Side-chain swaps in a minibinder against CheD

The target is the probable chemoreceptor glutamine deamidase CheD: MKPSARSPRDISAASTQQVHQGDCHVTNDKDVAFSTVLGSCVAACIRDKLTGVGGMNHFLLGVQSDSSRDRYGESARYGAYAMEELINKVLNQGSGQRDQLEIKVFGGGNINQKMDDVGAKNAAFVRGFLSAEGYKAAAEDLGGTYARRVVFQPVLGKVFVKHLDSSINDTLIKEEISKANKPVVEHDDIELF

The starting minibinder is: SERERILKEVDEDYEKAKEKVKKVKKEELEKFMLKEYEKFLKFLKRKFGKSNNKKLEEEVKRRYKRNFLFVLDFFFEINGLPFGGELLSILRKL

A model of the two together, with the target as the first chain:
Amino acid sequence: MKPSARSPRDISAASTQQVHQGDCHVTNDKDVAFSTVLGSCVAACIRDKLTGVGGMNHFLLGVQSDSSRDRYGESARYGAYAMEELINKVLNQGSGQRDQLEIKVFGGGNINQKMDDVGAKNAAFVRGFLSAEGYKAAAEDLGGTYARRVVFQPVLGKVFVKHLDSSINDTLIKEEISKANKPVVEHDDIELF
Amino acid sequence: SERERILKEVDEDYEKAKEKVKKVKKEELEKFMLKEYEKFLKFLKRKFGKSNNKKLEEEVKRRYKRNFLFVLDFFFEINGLPFGGELLSILRKL
């Protein structure tokens, strides 16, 4: 996918906010953009078509360093939490109508070819989640062997994707491994709608 | 509350399916999941067949179907199987 962003003047007209792994941000402000960099992680960009309210998350099902039997299958639950948090925030701030959500998903790259393809698992999860919940993605850019920068202007409904050079892969791999070791159980207190 | 009781039953069904799927051979996985789907349909009829609470019914449907994704993810993980197309193919039939 080619970047469609214009010159820096076009970007400077918007407030750009970084979305990090584990973050979930929503806005109703036409001047706000969300930006993220994805290795094997996935970002969802969700917009309520009636109001323009929308947001972005960034999550990873993770490389686990703990081989405990109790952790099998927990990665999909973390992904479901991340998706439901974003969906519920958009519904609460927008029209509240699930059938008006426009969902686009990005990431899942295989940037660490010395290890299992964690990106493929993350891409499969997000496709499975959307299918199980009855959503159809309006656009996807998943997989491949490269990292991505994604910029989303929710109110304007614009998404820009740039495939990145491999020079940043080592940094992204380190960040992803570090954050994959965090327990996800501590987020169970958030109500789902 | 009624909502909490019903959602607890949904999660109990998930835990039972998770335990049962440990003994399922890969070639029988799709058949197993279709049987679990039939149980889900009977569960919905039993809980909501005469109910006016469509909001709760839709919440229960989403959670139950999401739990099928979790059972499949668990099965593939414990058997060291590749994730992707086969998992999604089964899920789409539910």
């Amino acid at each position: 996918m080619k970047p469609s962003a214009r010159s820096p003047r076009d970007i400077s007209a918007a407030s750009t906010q970084q979305v990090h792994q584990g973050d979930c941000h929503v806005t109703n402000d036409k001047d706000v953009a969300f930006s993220t960099v994805l290795g094997s992680c996935v970002a969802a960009c969700i917009r309520d078509k009636l109001t323009g309210v929308g947001g972005m998350n960034h999550f990873l099902l993770g490389v686990q360093s703990d081989s405990s039997r109790d952790r099998y299958g927990e990665s999909a639950r973390y992904g479901a939490y991340a998706m439901e948090e974003l969906i519920n925030k958009v519904l609460n701030q927008g029209s509240g109508q699930r059938d008006q959500l426009e969902i686009k998903v990005f990431g899942g790259g295989n940037i660490n070819q010395k290890m299992d393809d964690v990106g493929a698992k993350n891409a499969a999860f997000v496709r499975g989640f959307l299918s199980a919940e009855g959503y159809k993605a309006a656009a996807e850019d998943l997989g491949g062997t490269y990292a991505r920068r994604v910029v989303f202007q929710p109110v304007l409904g614009k998404v820009f994707v740039k495939h990145l050079d491999s020079s940043i892969n080592d940094t992204l791999i380190k960040e992803e491994i570090s954050k994959a070791n965090k327990p996800v159980v501590e987020h169970d207190d958030i109500e789902l709608f | 509350s009624e909502r909490e009781r019903i959602l607890k039953e949904v999660d109990e069904d998930y835990e039972k399916a998770k335990e049962k799927v440990k003994k399922v051979k890969k070639e029988e996985l799709e058949k197993f999941m279709l049987k679990e789907y039939e149980k889900f349909l009977k569960f919905l009829k039993r809980k909501f067949g005469k109910s006016n609470n469509k909001k709760l019914e839709e919440e229960v449907k989403r959670r139950y179907k999401r739990n099928f994704l979790f059972v499949l993810d668990f099965f593939f993980e414990i058997n060291g199987l590749p994730f992707g197309g086969e998992l999604l193919s089964i899920l789409r039939k539910l």

Every structure and outcome here reflects a computed picture of the interface rather than a lab measurement.

The first candidate is R66→E. Predicted verdict: a loss against the starting design. Binder R66, on helix 3, forms a salt bridge with target E84, and the glutamate variant has no reliable bound pose. Facing one acid with another probably turns attraction into repulsion. The start remains the incumbent, the design on which the next swap is made.

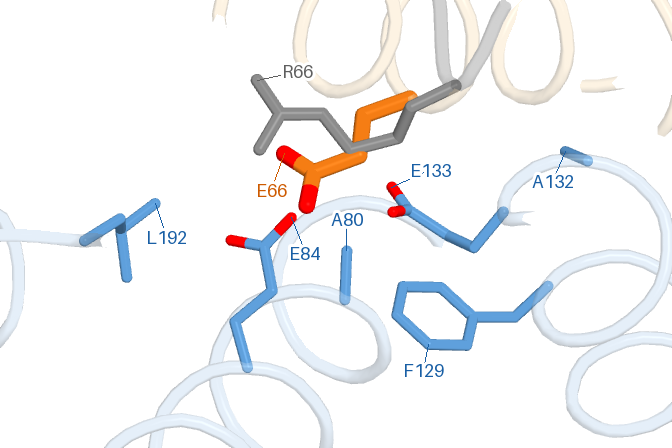
R66→E laid onto the earlier pose, with the old side chain gray, the new one orange, and target residues including E84 and E133 blue. Dashes in these pictures mark polar contacts in a single prediction; only those that persist from model to model count as bonds in the text.

With L91→Y, predicted binding weakens. Binder L91, on helix 4, rests against target G128, where the lack of a side chain lets a neighbor come close to the helix. The variant cannot be placed with confidence, perhaps because tyrosine is too bulky for that approach.

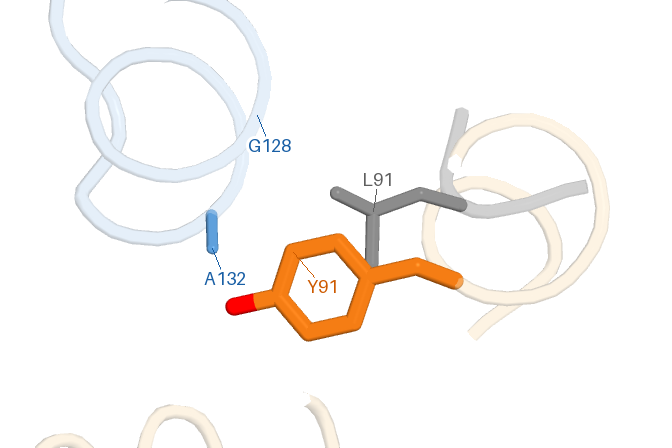
L91→Y beside target G128 and A132.

Predicted binding strength for G85→E + R92→E is far higher than for the incumbent. The contacts do little to explain it. On binder helix 4, position 85 goes from no steady contact to grazing target R127, while position 92 gives up a faint touch on target S131. Replacing glycine may steady the helix, and extra negative charge may suit target K121 and R127, but neither swap can be credited alone. Both carry forward in the new incumbent.

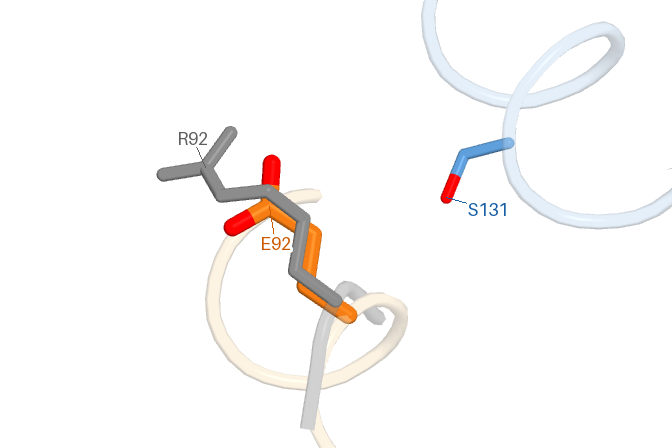
R92→E, one swap of the pair, with target S131.

Under R62→D, the interface is expected to become much weaker. Binder R62, on helix 3, lies against target R98 despite their like charges and makes a salt bridge with target E133. Aspartate leaves no dependable pose, plausibly because it loses arginine's reach and repels E133.

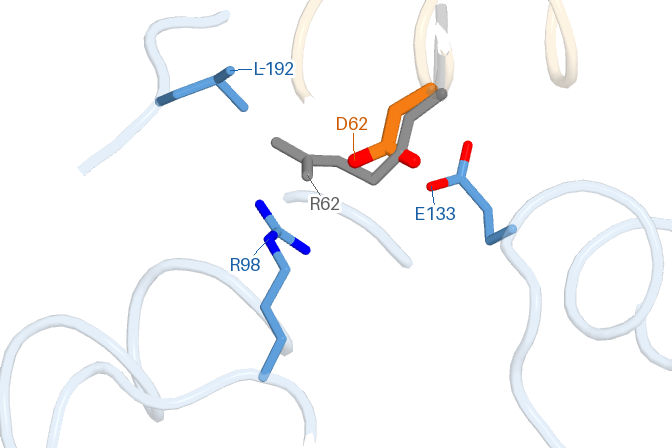
R62→D laid onto the earlier pose, near target R98, E133 and L192.

With L69→F + F70→H in place, modelled binding is much weaker than for the incumbent. On binder helix 3, L69 nestles against target F125 and F129, while F70 covers target A76, R77 and A80. The variant finds no convincing position. A larger ring at 69 may crowd the site, and a more polar ring at 70 may suit the alanines poorly, though their effects cannot be separated.

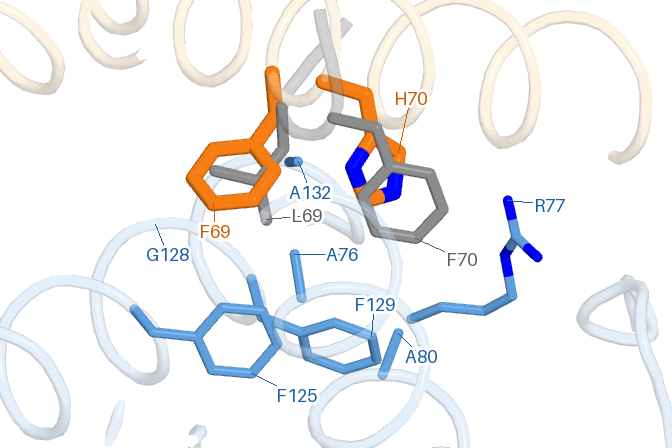
L69→F + F70→H among target A76, R77, A80, F125 and F129.

Next is L88→A. Computed verdict: a loss. Binder L88, on helix 4, sits against target A124, whereas alanine only brushes A124 and R127. Elsewhere, binder Y14 meets target R77 and binder R66 gains a salt bridge with target E133, but these apparently do not repay the lost hydrophobic surface.

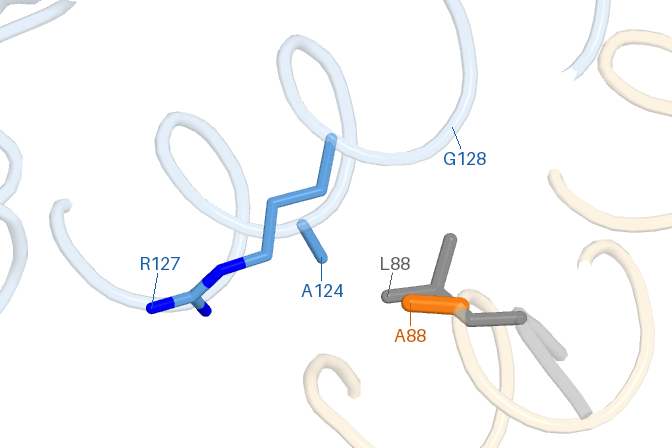
L88→A opposite target A124, R127 and G128.

With E59→P, predicted binding holds steady. Neither residue at this binder helix 3 position keeps a contact with the target, which may explain the tolerance. Proline usually strains a helix, yet no penalty shows here. The incumbent keeps E59.

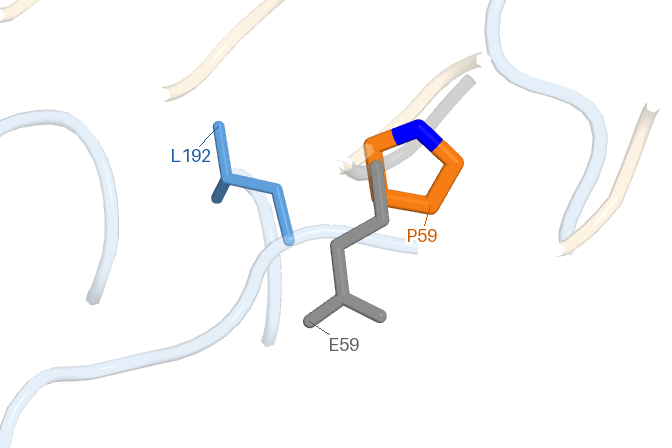
E59→P with target L192.

Modelled binding strength for I78→K + P82→D seems lower than for the incumbent. Binder I78, on helix 3, leans on target Y72, and lysine does too. Binder loop position 82 has no lasting contact before or after, so the contacts leave the loss unexplained. Lysine may be a poorer partner for the ring, or the loop may miss proline's rigidity.

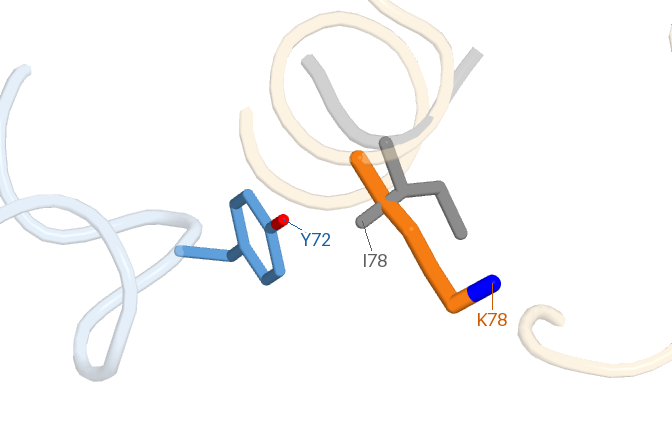
I78→K, one swap of the pair, beside target Y72.

Under R66→L + L88→K, the interface is predicted to become far weaker. The incumbent uses R66 to pair with target E84 and L88 to cover target A124, and the variant has no trustworthy pose. Leucine cannot make that salt bridge, and lysine brings charge to a nonpolar contact, so either or both could be responsible.

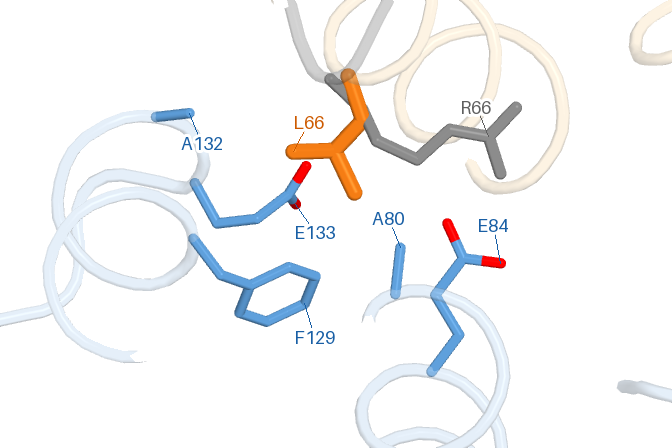
R66→L, one swap of the pair, near target A80, E84, F129 and E133.

With F74→D + F83→S in place, computed binding is far weaker than for the incumbent. Binder F74, on helix 3, contacts target Y72, and binder F83 reaches from the loop to target K121, A124 and F125. Where the variant would sit is uncertain. Trading both rings for small polar groups likely removes too much packing surface.

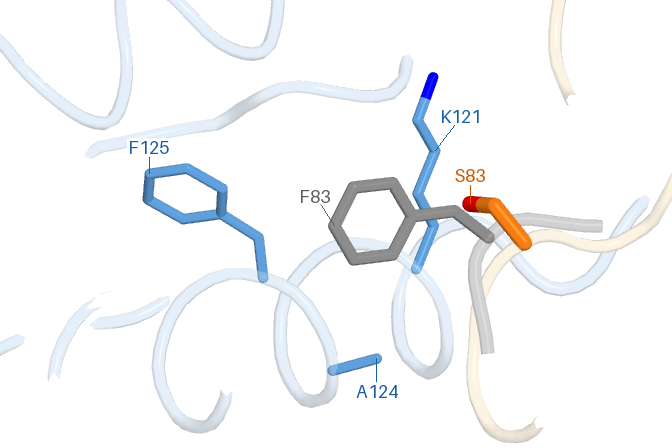
F83→S, one swap of the pair, with target K121, A124 and F125.

Then comes F83→M + L91→T. Predicted verdict: a loss. Binder M83 still reaches target K121 but not A124 or F125, and T91 only skims target G128 and S131, where leucine sits firmly on G128. Binder L88 also slips off target A124. New contacts appear: a salt bridge from binder K18 to target E74, and packing of binder L69 and E77 against target G128 and G73 respectively. The thinner packing along the loop and helix 4 seems to outweigh them.

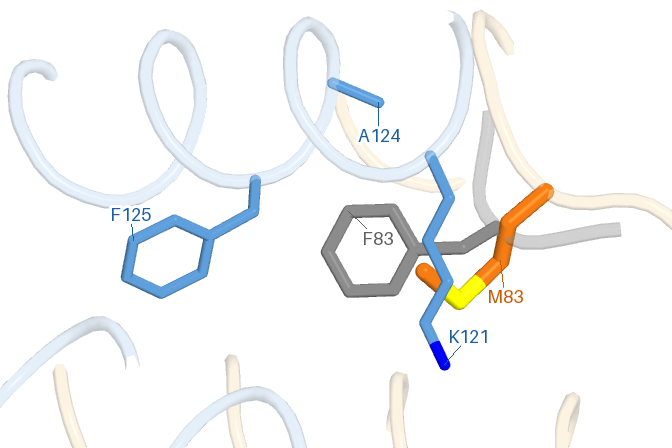
F83→M, one swap of the pair, with target K121, A124 and F125.

With L69→D, predicted binding weakens sharply. Binder L69 lies against target F125 and F129, and with aspartate no reliable pose emerges. Burying a carboxylate against those rings would strip away its water without supplying a countercharge, which is the likely cost.

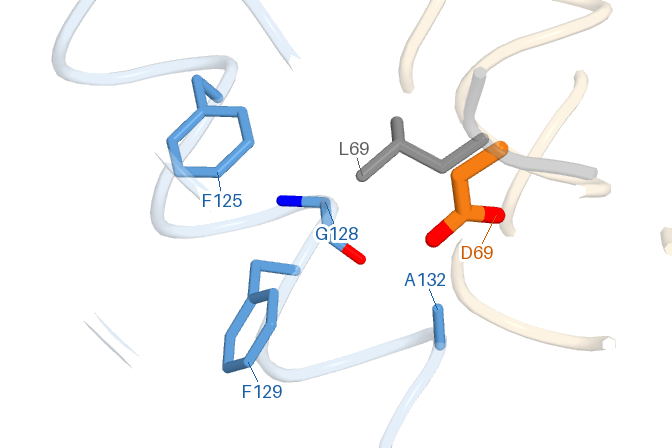
L69→D laid onto the earlier pose, facing target F125, G128, F129 and A132.

Computed binding strength for R62→E + F70→K is far lower than for the incumbent. The swaps replace the binder's salt-bridge partner for target E133 and its ring over target A76, R77 and A80, leaving the placement uncertain. Each new residue would face a like charge, E62 near target E133 and K70 near target R77, so both are plausible causes.

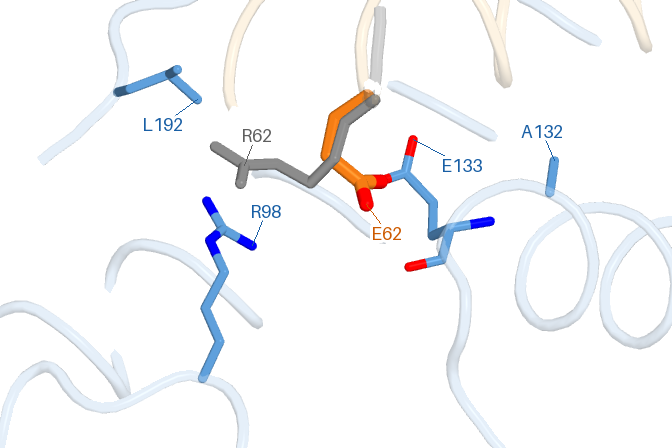
R62→E, one swap of the pair, laid onto the earlier pose near target R98 and E133.

Under K18→V, the interface is expected to become neither stronger nor weaker. Binder K18, on helix 1, only grazes target Y72. Valine makes no steady contact, while binder Y14 picks up a hydrogen bond to target R77. The position looks peripheral, and the swap is not kept.

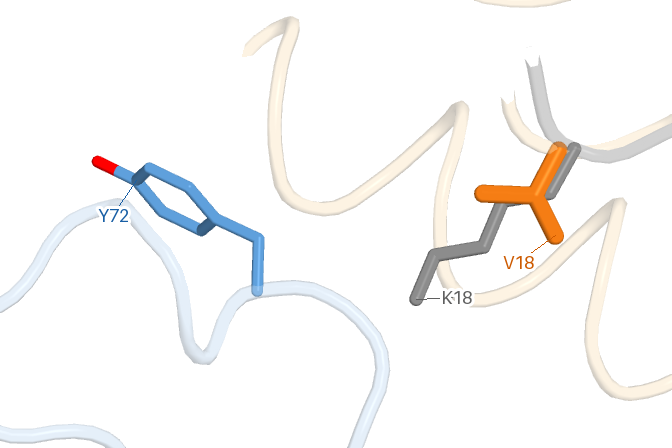
K18→V with target Y72.

With D73→F in place, predicted binding is far stronger than for the incumbent. Binder D73, on helix 3, contacts only target A76, whereas phenylalanine spans target L61, A76, K121, A124 and F125. The ring appears to fill a largely nonpolar pocket that a short acid cannot. Its neighbors adjust: binder L69 gains target G128, binder F83 lets go of target A124 and F125, and binder L88 leaves A124. This candidate becomes the incumbent.

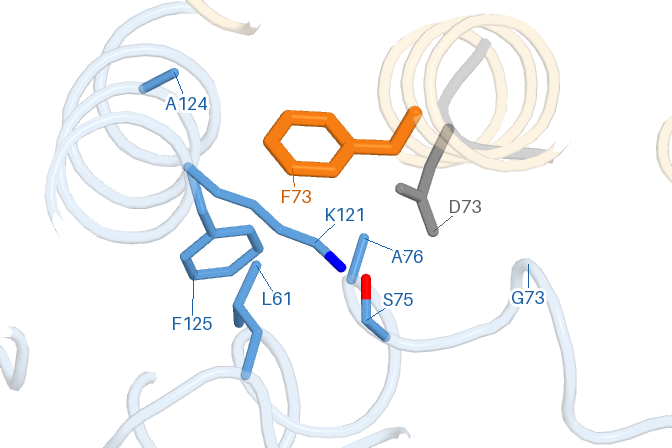
D73→F among target L61, A76, K121, A124 and F125.

At the same position comes F73→K. Predicted verdict: a large loss. The binder ring that spans target L61, A76 and F125 is gone, and no convincing pose remains. Lysine has length but carries a charge, which target K121 may also repel. Together with the aspartate result, this suggests that the pocket prefers nonpolar bulk to either charge. F73 stays.

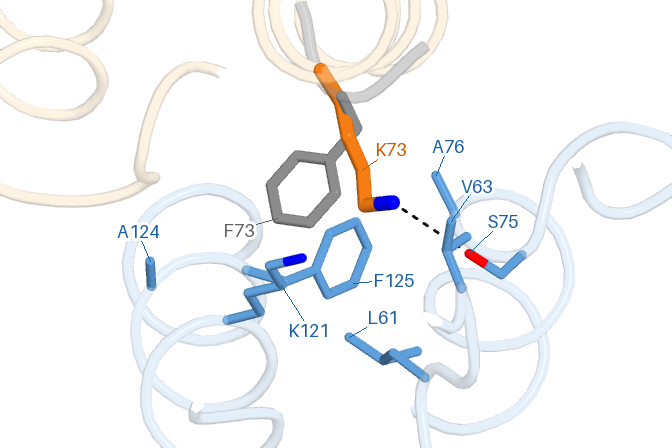
F73→K among target L61, V63, A76, K121, A124 and F125.

The best design overall carries D73→F + G85→E + R92→E and is predicted to bind far better than the start, with a confidently modelled interface: SERERILKEVDEDYEKAKEKVKKVKKEELEKFMLKEYEKFLKFLKRKFGKSNNKKLEEEVKRRYKRNFLFVLFFFFEINGLPFGEELLSILEKL

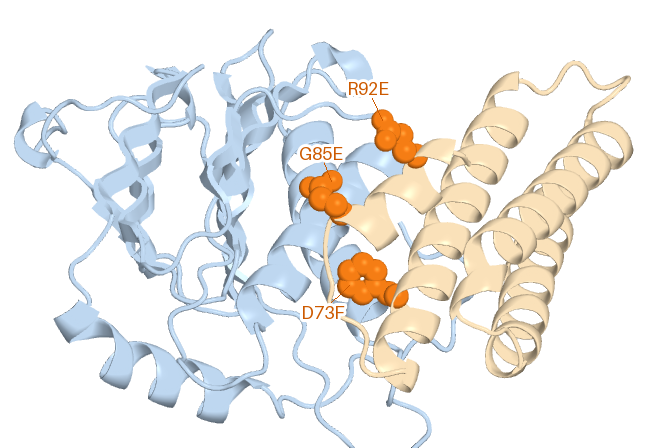
The final complex, with the target pale blue, the binder pale orange, and side chains that differ from the start as orange spheres.

The predictions favor a hydrophobic center on binder helix 3: a large aromatic at 73 for the pocket around target L61, A76 and F125, leucine at 69 against target F125, G128 and F129, and phenylalanine at 70 over target A76, R77 and A80. Around it they favor nonpolar side chains, with binder F74 and I78 on the target's Y72 and G73 loop, F83 on target K121, and L88 and L91 on target R127 and G128. Support for binder positions 70, 74, 78 and 83 comes only from contacts and paired swaps.

At the edges, they favor binder R66 paired with target E84, and the best model keeps the untested bridge from binder E77 to target K121. Arginine is also preferred to an acid at binder 62, although in the final model it lies against target R98 without the E133 bridge. Glutamates at binder 85 and 92 are favored as a pair despite making little contact. The predictions argue against charge in the hydrophobic center, acids at binder 62 or 66, trimming 88 to alanine, and enlarging 91 to tyrosine.